Editing a nanobody against an actinomycete response regulator

The target, a response regulator transcription factor from Actinomycetes, or possibly one domain of it: MLAPSVTRRVIANFSHQDTAARPAPRLVGLTRREQEVLVLIAKGLSNAEIADHLVISLPTVKTHVSSLLSKLNARDRAQLVIVAYESGIAERGMPRA

The starting nanobody: EVQLVESGGGVVQPGGSLRLSCAASGSFSSNYAMAWYRQAPGKQRELVALITSRRKTMSADSVKGRFTISRVNAKDTVYLQMNSLRPEDTALYYCYMMERPPRSGPEYWGQGTLVTVSS

The predicted pose of the binder on its target:
């Protein structure tokens, strides 16, 4: 009935973004989509679950994960989880409680 | 250079408990994360639990509520308390440190300690 995706678009524009989103300086090289994927990886979602959550294709998610591994000098998904928690992005990017 | 020394592995019955420890020694920044990984025969290495430099913790869903990671910074030691052990927890358990996360910080691995859960 209602369109919850509208709320995500508002969050992405100006409303809460400047006050809630404070990525660590070492994450500056990530796109917004890559940051979203990193948060979901830290929460334990699979690539298929991430694709469903963000409404994008599985190949697109795999590309983002590959990019995250490269940009963050991480050898595997678990190191991405560590990076997400150490930067604080895992806590800020939690889905609505 | 950093060395990670693991201890506490062994053979235990299902439902039993073990406590793994990993002491870090050498010259490294106080800004580091530590974790436990495990690898069962024929499987890929997987993260079991992590603890950040500020003591934030995360555990894999398969061990949540049974395993608890903790650290004592004065000793540069991380612990994994493993309760309610199951046969599927049988694996080689590795200690891991990432110094100065997240980007190019050095990373270190222990040699592994074997945990066997069997009747």
């Amino acid at each position: 009935m209602l369109a919850p995706s509208v709320t995500r678009r508002v969050i992405a524009n100006f409303s809460h973004q400047d006050t809630a989103a404070r990525p660590a300086p070492r994450l500056v090289g990530l796109t917004r989509r890559e940051q979203e994927v990193l948060v979901l990886i830290a929460k334990g979602l699979s690539n298929a679950e991430i694709a469903d959550h963000l409404v994008i294709s599985l190949p697109t998610v795999k590309t983002h994960v590959s990019s995250l591994l490269s940009k963050l000098n991480a050898r595997d998904r678990a190191q991405l989880v560590i990076v997400a928690y150490e930067s604080g992005i895992a806590e800020r990017g939690m889905p609505r409680a | 250079e950093v060395q990670l020394v693991e201890s506490g592995g062994g053979v235990v019955q299902p439902g039993g408990s073990l406590r793994l420890s990993c002491a870090a020694s050498g010259s490294f920044s106080s800004n580091y994360a530590m974790a436990w990984y495990r690898q069962a025969p024929g499987k890929q290495r997987e993260l079991v639990a992590l603890i950040t430099s500020r003591r934030k913790t995360m555990s894999a869903d398969s061990v949540k509520g049974r395993f608890t990671i903790s650290r004592v910074n004065a000793k540069d030691t991380v612990y994994l308390q493993m309760n309610s052990l199951r046969p599927e927890d049988t694996a080689l358990y590795y200690c891991y440190m990432m110094e100065r996360p997240p980007r190019s910080g050095p990373e270190y691995w222990g040699q592994g300690t074997l945990v066997t859960v069997s009747s």

The site centres on a helical stretch of the target, where Ala78, Val81, Ile82 and Tyr85 offer a hydrophobic surface, bordered by polar residues such as Arg75, Asp76, Gln79, Glu86 and Glu91. The nanobody meets it with CDR2, CDR3 and the framework residues Tyr37 and Leu47. Numbering is sequential along each chain and follows no antibody scheme.

All structures and binding changes here are computed predictions, not experimental observations. Each mutant is built from, and compared with, the template, meaning the best design so far.

1. Y32M replaces a CDR1 tyrosine that has no steady contact with the target. The mutant is a poorer predicted binder and is set aside. The model cannot place it with confidence, and the contacts offer no explanation.

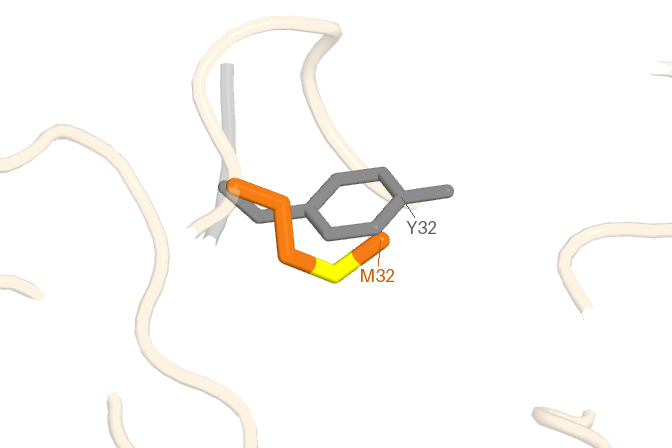
Y32M on the template's pose, with no target residue near enough to draw; close-ups show old side chains gray, new ones orange and target residues blue. Each close-up shows one of several predicted models, with close polar atoms joined by dashes; only those that persist from model to model count as bonds in the text.

2. M58W/P102V/R103P edits CDR2 and CDR3. Met58 lies against target Val81 and Tyr85, Pro102 against target Arg26 and Val83, and Arg103 against that same arginine. The edits are predicted to strengthen binding, and this mutant becomes the template. Trp58 keeps the methionine's partners and adds a hydrogen bond to the target's Ala42 backbone. Val102 touches target Pro25, Leu27, Glu86 and Ser87, while Pro103 reaches target Leu72. The indole's hydrogen bond may help, as may removing a positive charge beside target Arg26, but their shares cannot be separated.

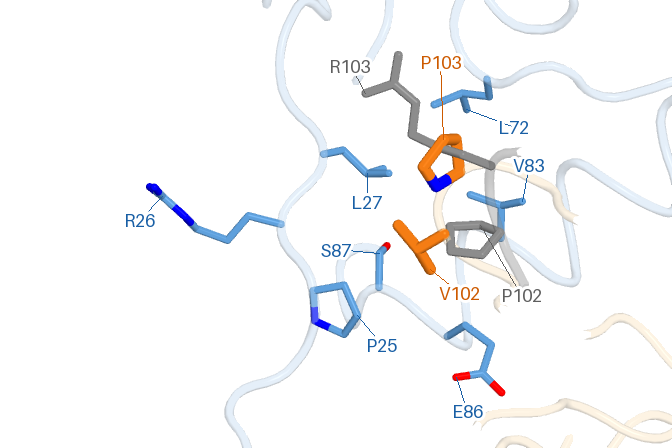
P102V/R103P with target Pro25, Arg26, Leu27, Leu72, Val83, Glu86 and Ser87.

3. L50S/K56R/P101A changes a leucine resting on target Val81, Ile82 and Tyr85, a lysine salt-bridged to target Glu91, and a proline against target Glu86. This mutant is expected to be a much weaker binder. No reliable pose emerges. A small, polar serine would leave the hydrophobic patch poorly covered, though the other edits may contribute.

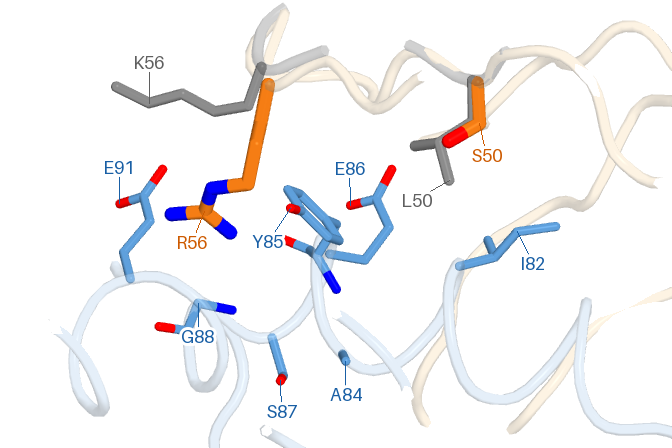
L50S/K56R on the template's pose, with target residues including Ile82, Tyr85, Glu86 and Glu91.

4. R54G/E107T removes two charges. Arg54 only grazes target Thr19 and Arg22 to Ala24, while Glu107 forms a salt bridge with target Arg75 and a hydrogen bond to target Gln79. The result is a large predicted gain and a new template. Gly54 makes no steady contact, and Thr107 rests against target Arg75. The pose shifts: binder Leu47 trades target Val81 for Arg77, Leu50 gains target Ala78, and Lys56 gains target Tyr85, while Ala33 and Thr52 lose contacts. The shorter side chains may allow a better overall seating, but neither edit is tested alone.

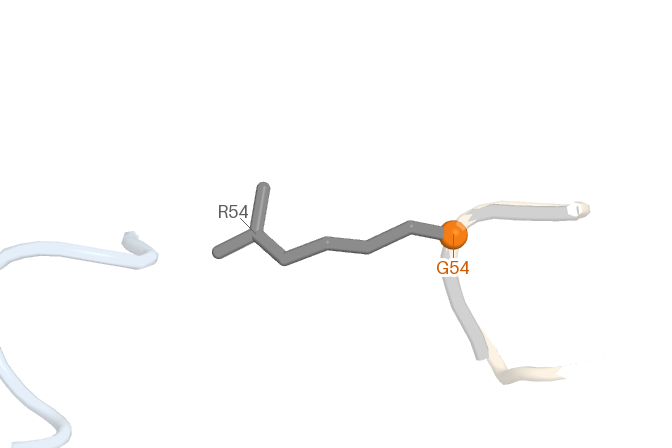
R54G, with the earlier binder laid onto the new pose and no target residue near enough to draw.

5. In L50F/S104G/T107V, the outgoing Leu50 covers target Ala78, Val81 and Ile82, Ser104 hydrogen-bonds to target Arg75 and Gln79, and Thr107 leans on that arginine. Together the edits are expected to hurt badly. The model finds no trustworthy placement. Phenylalanine may be too bulky for the leucine's place, and the other edits strip hydroxyl groups from beside polar partners.

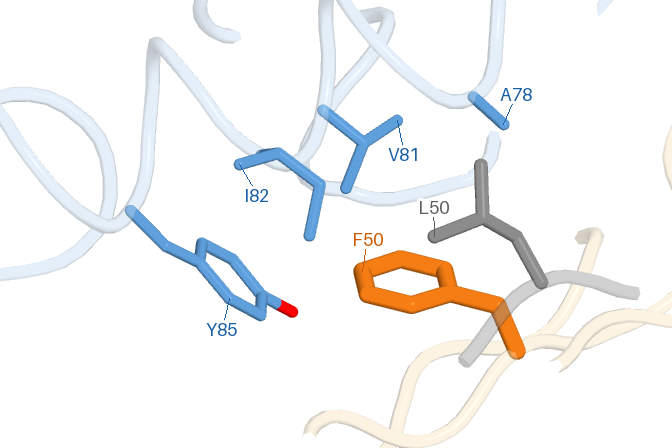
L50F with target Ala78, Val81, Ile82 and Tyr85.

6. Y96F/P101D edits two CDR3 residues. Tyr96 hydrogen-bonds to target Asp76 and lies against it and Ala78; Pro101 touches target Ile82 and makes a backbone hydrogen bond to target Gln79. Binding is predicted to weaken sharply. The pose moves, leaving Phe96 by target Gly44 and Asp101 without a steady partner, and binder Leu47, Ser104 and Thr107 lose contacts. The missing tyrosine hydroxyl is a plausible cause, although the aspartate could also matter.

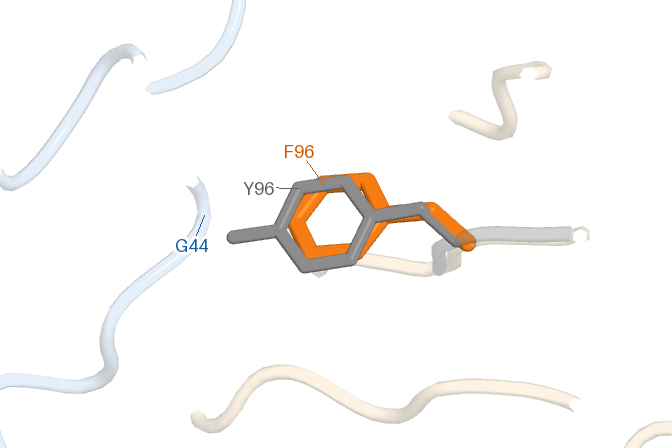
Y96F near target Gly44, with the earlier binder laid onto the new pose.

7. K56G removes a side chain that lies along target Tyr85 and pairs with target Glu91. The mutant is a far poorer predicted binder. Gly56 hardly reaches the tyrosine, the salt bridge is gone, and binder Leu47 loses target Arg77. Lysine probably serves twice here, packing with its hydrocarbon stem and pairing with its charged tip; glycine may also loosen the loop.

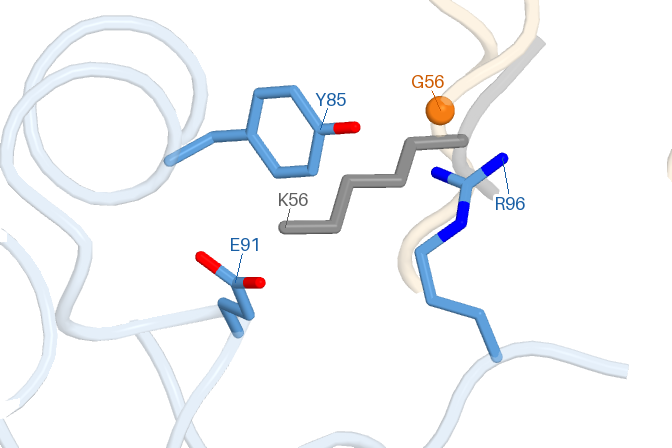
K56G with target Tyr85, Glu91 and Arg96.

8. Y32M is made on the present template, where Tyr32 still has no steady target partner. Predicted binding is essentially unchanged, and the template stays. Met32 makes no lasting contact either, though binder Thr107 gains a hydrogen bond to target Arg75. Set beside mutant 1, this shows that an edit's predicted effect can depend on its background.

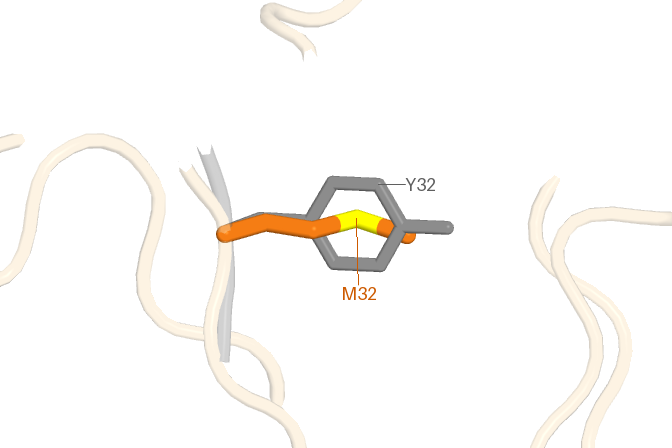
Y32M, with the earlier binder laid onto the new pose and no target residue near enough to draw.

9. S59G trims a CDR2 serine that just brushes target Lys43 and Gly44. The edit is expected neither to help nor to hurt, and is not kept. Gly59 skims the same residues, and binder Leu47 loses target Arg77. The serine side chain seems to contribute little.

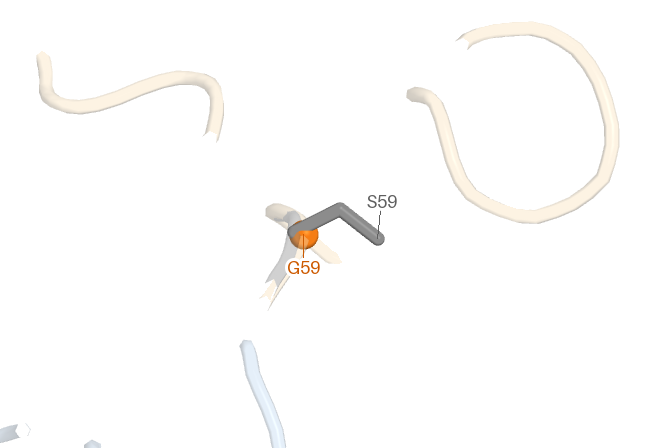
S59G, with no target residue near enough to draw.

10. L50H/K56R/V102I alters the leucine over target Ala78, Val81 and Ile82, the lysine at target Tyr85 and Glu91, and a valine now touching target Glu86. A large predicted loss follows, with no dependable pose. Histidine would put a polar ring on a hydrophobic surface. However, K56R also appears in mutant 3, so the arginine remains a suspect.

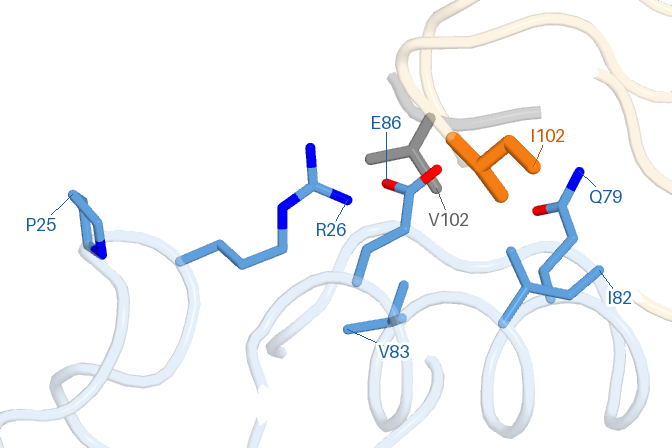
V102I with target Pro25, Arg26, Gln79, Ile82, Val83 and Glu86.

11. M98L/V102L replaces Met98, which contacts target Ala78 and Ile82, and Val102, which contacts target Glu86. This mutant is expected to bind about as well as the template, which stays. Both leucines touch target Gln79, and Leu102 also reaches target Ile82, while binder Leu50 loses target Val81. These aliphatic swaps appear to redistribute packing without improving it.

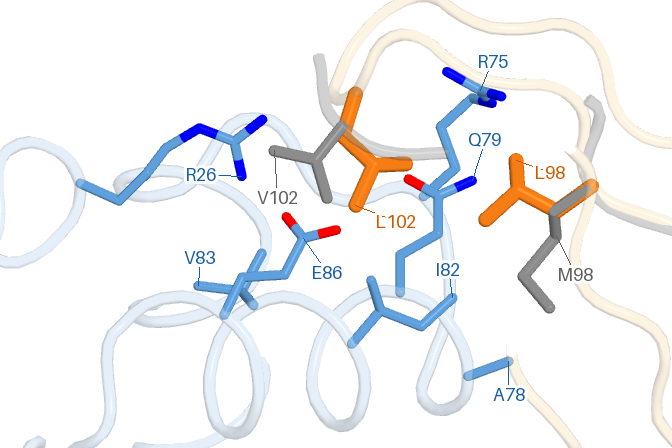
M98L/V102L with target residues including Ala78, Gln79, Ile82 and Glu86.

12. Y96F/M98F changes the tyrosine bonded to target Asp76 and the methionine on target Ala78 and Ile82. The pair is predicted to weaken binding. Phe96 still lies against target Asp76 and Ala78 but cannot make the hydrogen bond, and Phe98 adds target Gln79. Binder Arg100 gains a salt bridge to target Glu86, while Pro101 loses its contacts and Leu50 loses target Val81. The additions apparently fail to repay the losses.

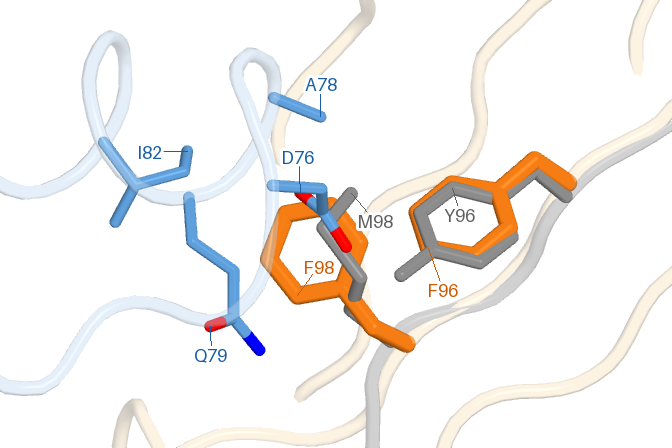
Y96F/M98F with target Asp76, Ala78, Gln79 and Ile82.

13. A33Q/Y96K/S104G replaces an alanine at the fringe of target Ile82, the tyrosine on target Asp76 and Ala78, and the serine bonded to target Arg75 and Gln79. The mutant is expected to be a far weaker binder. Gln33 reaches target Ile82 and Lys96 forms a salt bridge with target Asp76, but Gly104 loses the serine's hydrogen bonds, and binder Pro101 and Thr107 lose contacts. Charge pairing may be a poor substitute for the tyrosine's ring and hydroxyl, though the edits are confounded.

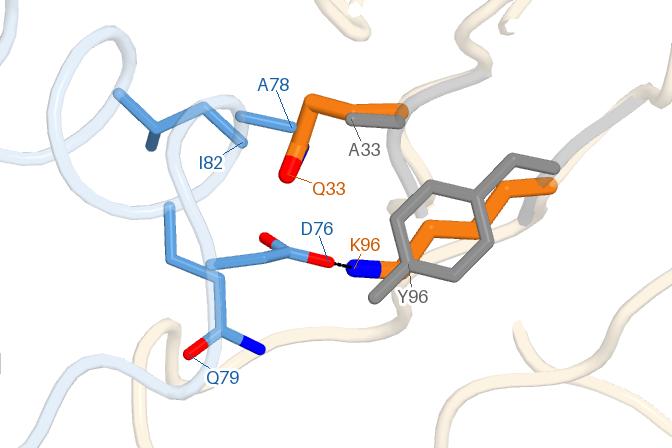
A33Q/Y96K with target Asp76, Ala78, Gln79 and Ile82.

14. A33Q/Y96D again edits the alanine near target Ile82 and the tyrosine bonded to target Asp76. This is a predicted loss. Gln33 meets target Ile82, while Asp96 sits close to the like charge of target Asp76, which binder Tyr37 now hydrogen-bonds. Repulsion and lost ring packing are likely costs. Yet the loss is smaller than in mutant 13, so charge alone cannot explain the two.

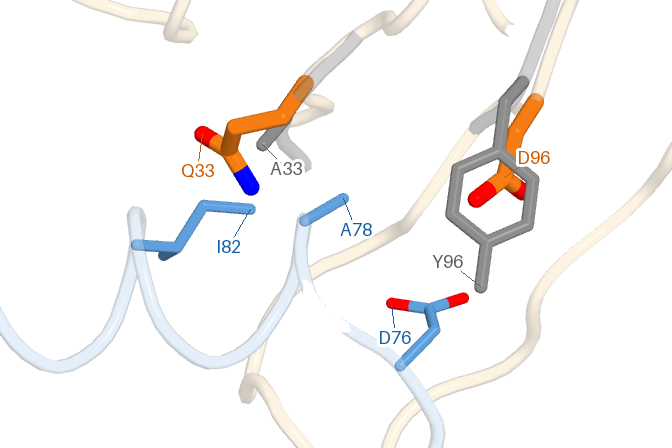
A33Q/Y96D with target Asp76, Ala78 and Ile82.

15. Y96F/P101E/G105V edits the tyrosine at target Asp76, the proline at target Gln79 and Ile82, and a glycine whose backbone hydrogen-bonds to target Arg75. The combination is expected to hurt. Val105 preserves the backbone bond, Phe96 keeps its packing without the hydrogen bond, and Glu101 lands near target Glu86. Binder Thr107 also loses target Arg75. The missing hydroxyl and the neighbouring acids could each contribute.

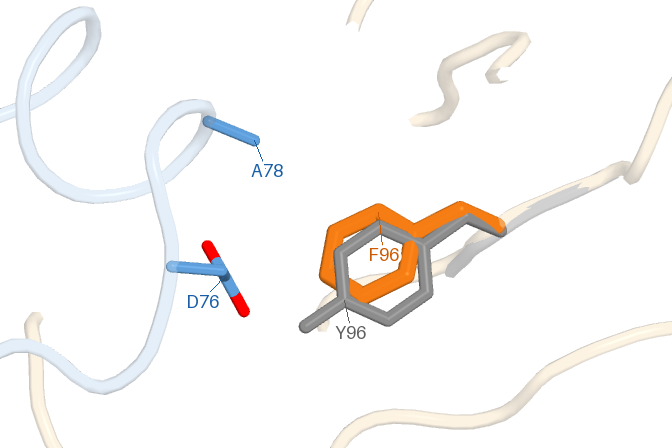
Y96F with target Asp76 and Ala78.

16. R100E reverses the charge of a CDR3 residue with no steady target contact. The mutant is a better predicted binder and becomes the template. Glu100 lies near target Glu86, a like-charge pairing that does not explain the gain. Elsewhere, binder Tyr37 bonds to target Asp76, Thr52 regains target Tyr85, and Val102 meets target Gln79, while Pro101 loses its contacts and Ser104 its bond to that glutamine. The benefit may come indirectly from this rearrangement.

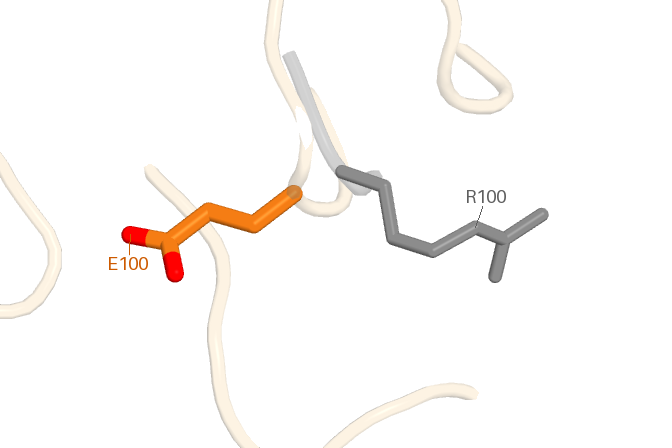
R100E, with no target residue near enough to draw.

17. T57S removes a methyl group from a CDR2 residue whose backbone hydrogen-bonds to target Tyr85. There is no appreciable predicted change, so the threonine stays. Ser57 makes only glancing contact with the tyrosine, suggesting that this bond carries little weight.

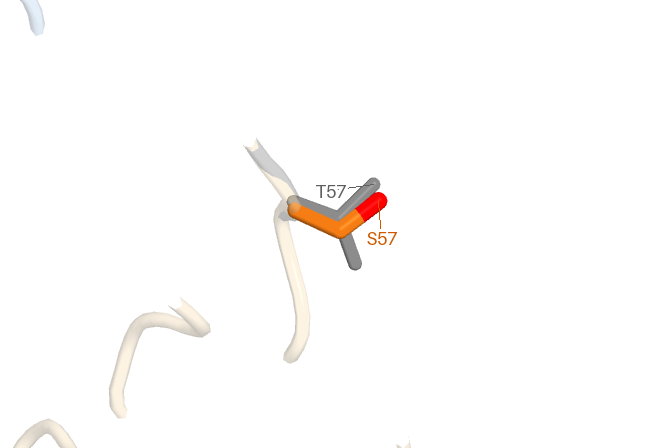
T57S, with no target residue near enough to draw.

18. Y96F, on its own, removes just the hydroxyl from the tyrosine that bonds to target Asp76 and rests on target Ala78. It is predicted to weaken binding greatly. The nanobody adopts a different pose, with Phe96 against target Gly44. This isolated edit suggests that the hydroxyl helps anchor the interface, consistent with the predicted loss in every mutant lacking it.

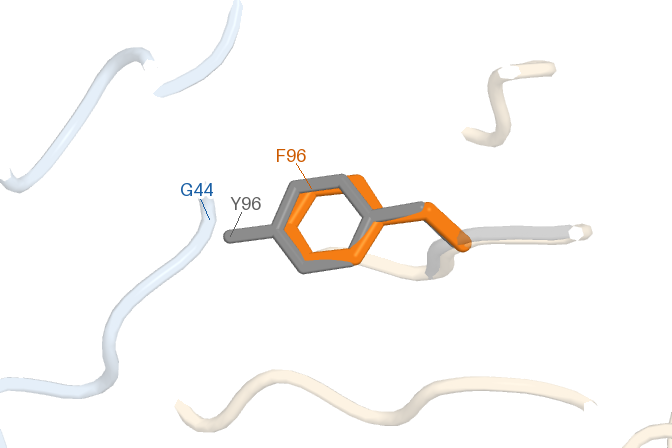
Y96F near target Gly44, with the earlier binder laid onto the new pose.

19. L50Q/S59Y replaces the leucine on target Ala78, Val81 and Ile82 and the serine skirting target Lys43 and Gly44. The mutant is a much poorer predicted binder, and its placement is uncertain. Glutamine's amide probably suits the hydrophobic patch badly, although the bulky tyrosine could also interfere.

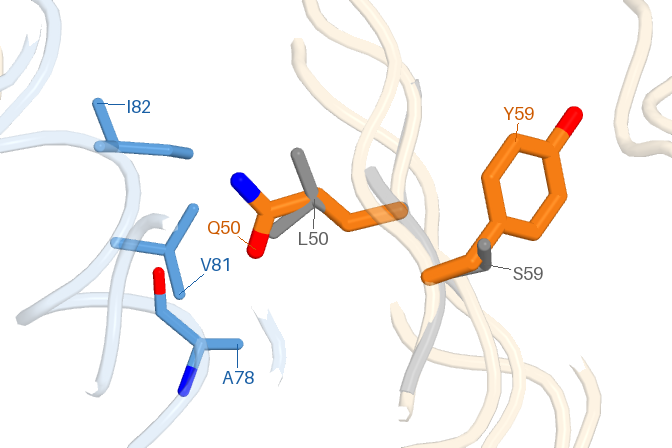
L50Q/S59Y on the template's pose, with target Ala78, Val81 and Ile82.

The best design overall is mutant 16, which carries R54G/M58W/R100E/P102V/R103P/E107T. It has a confidently modelled interface and is expected to be a far stronger binder than the starting nanobody.

Its sequence: EVQLVESGGGVVQPGGSLRLSCAASGSFSSNYAMAWYRQAPGKQRELVALITSGRKTWSADSVKGRFTISRVNAKDTVYLQMNSLRPEDTALYYCYMMEEPVPSGPTYWGQGTLVTVSS

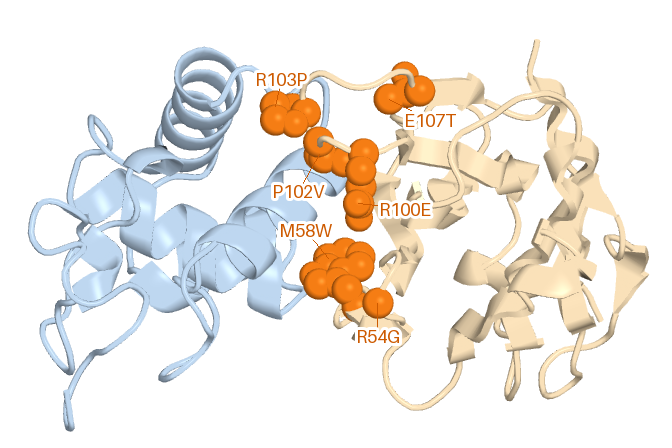
The final complex, with the target pale blue, the binder pale orange and side chains that differ from the start as orange spheres.

For this target, the predictions favor hydrophobic cover over Ala78, Val81, Ile82 and Tyr85, with polar anchors around it. The clearest requirements in the binder are Tyr96, whose hydroxyl bonds to target Asp76, and Lys56, which lies along target Tyr85, although its salt bridge is not a steady feature of the final model. Leucine is favored at binder position 50: smaller, aromatic and polar replacements all accompany large predicted losses, though always alongside other edits. Binder Trp58 spans target Val81 and Tyr85 and bonds to the backbone of target Ile41 and Ala42, while framework Tyr37 and Leu47 add cover at target Ala78.

In CDR3, the predictions accept medium-sized aliphatic residues at 98 and 102, facing target Gln79 and Ile82. Target Arg75 is held by the backbones of binder Pro103 and Gly105 and by Thr107. Glutamate is favored over arginine at binder position 100, for reasons the direct contacts do not reveal. The predictions argue against removing the Tyr96 hydroxyl, cutting Lys56 back to glycine or disturbing Leu50, and against assuming that an extra salt bridge makes a better design.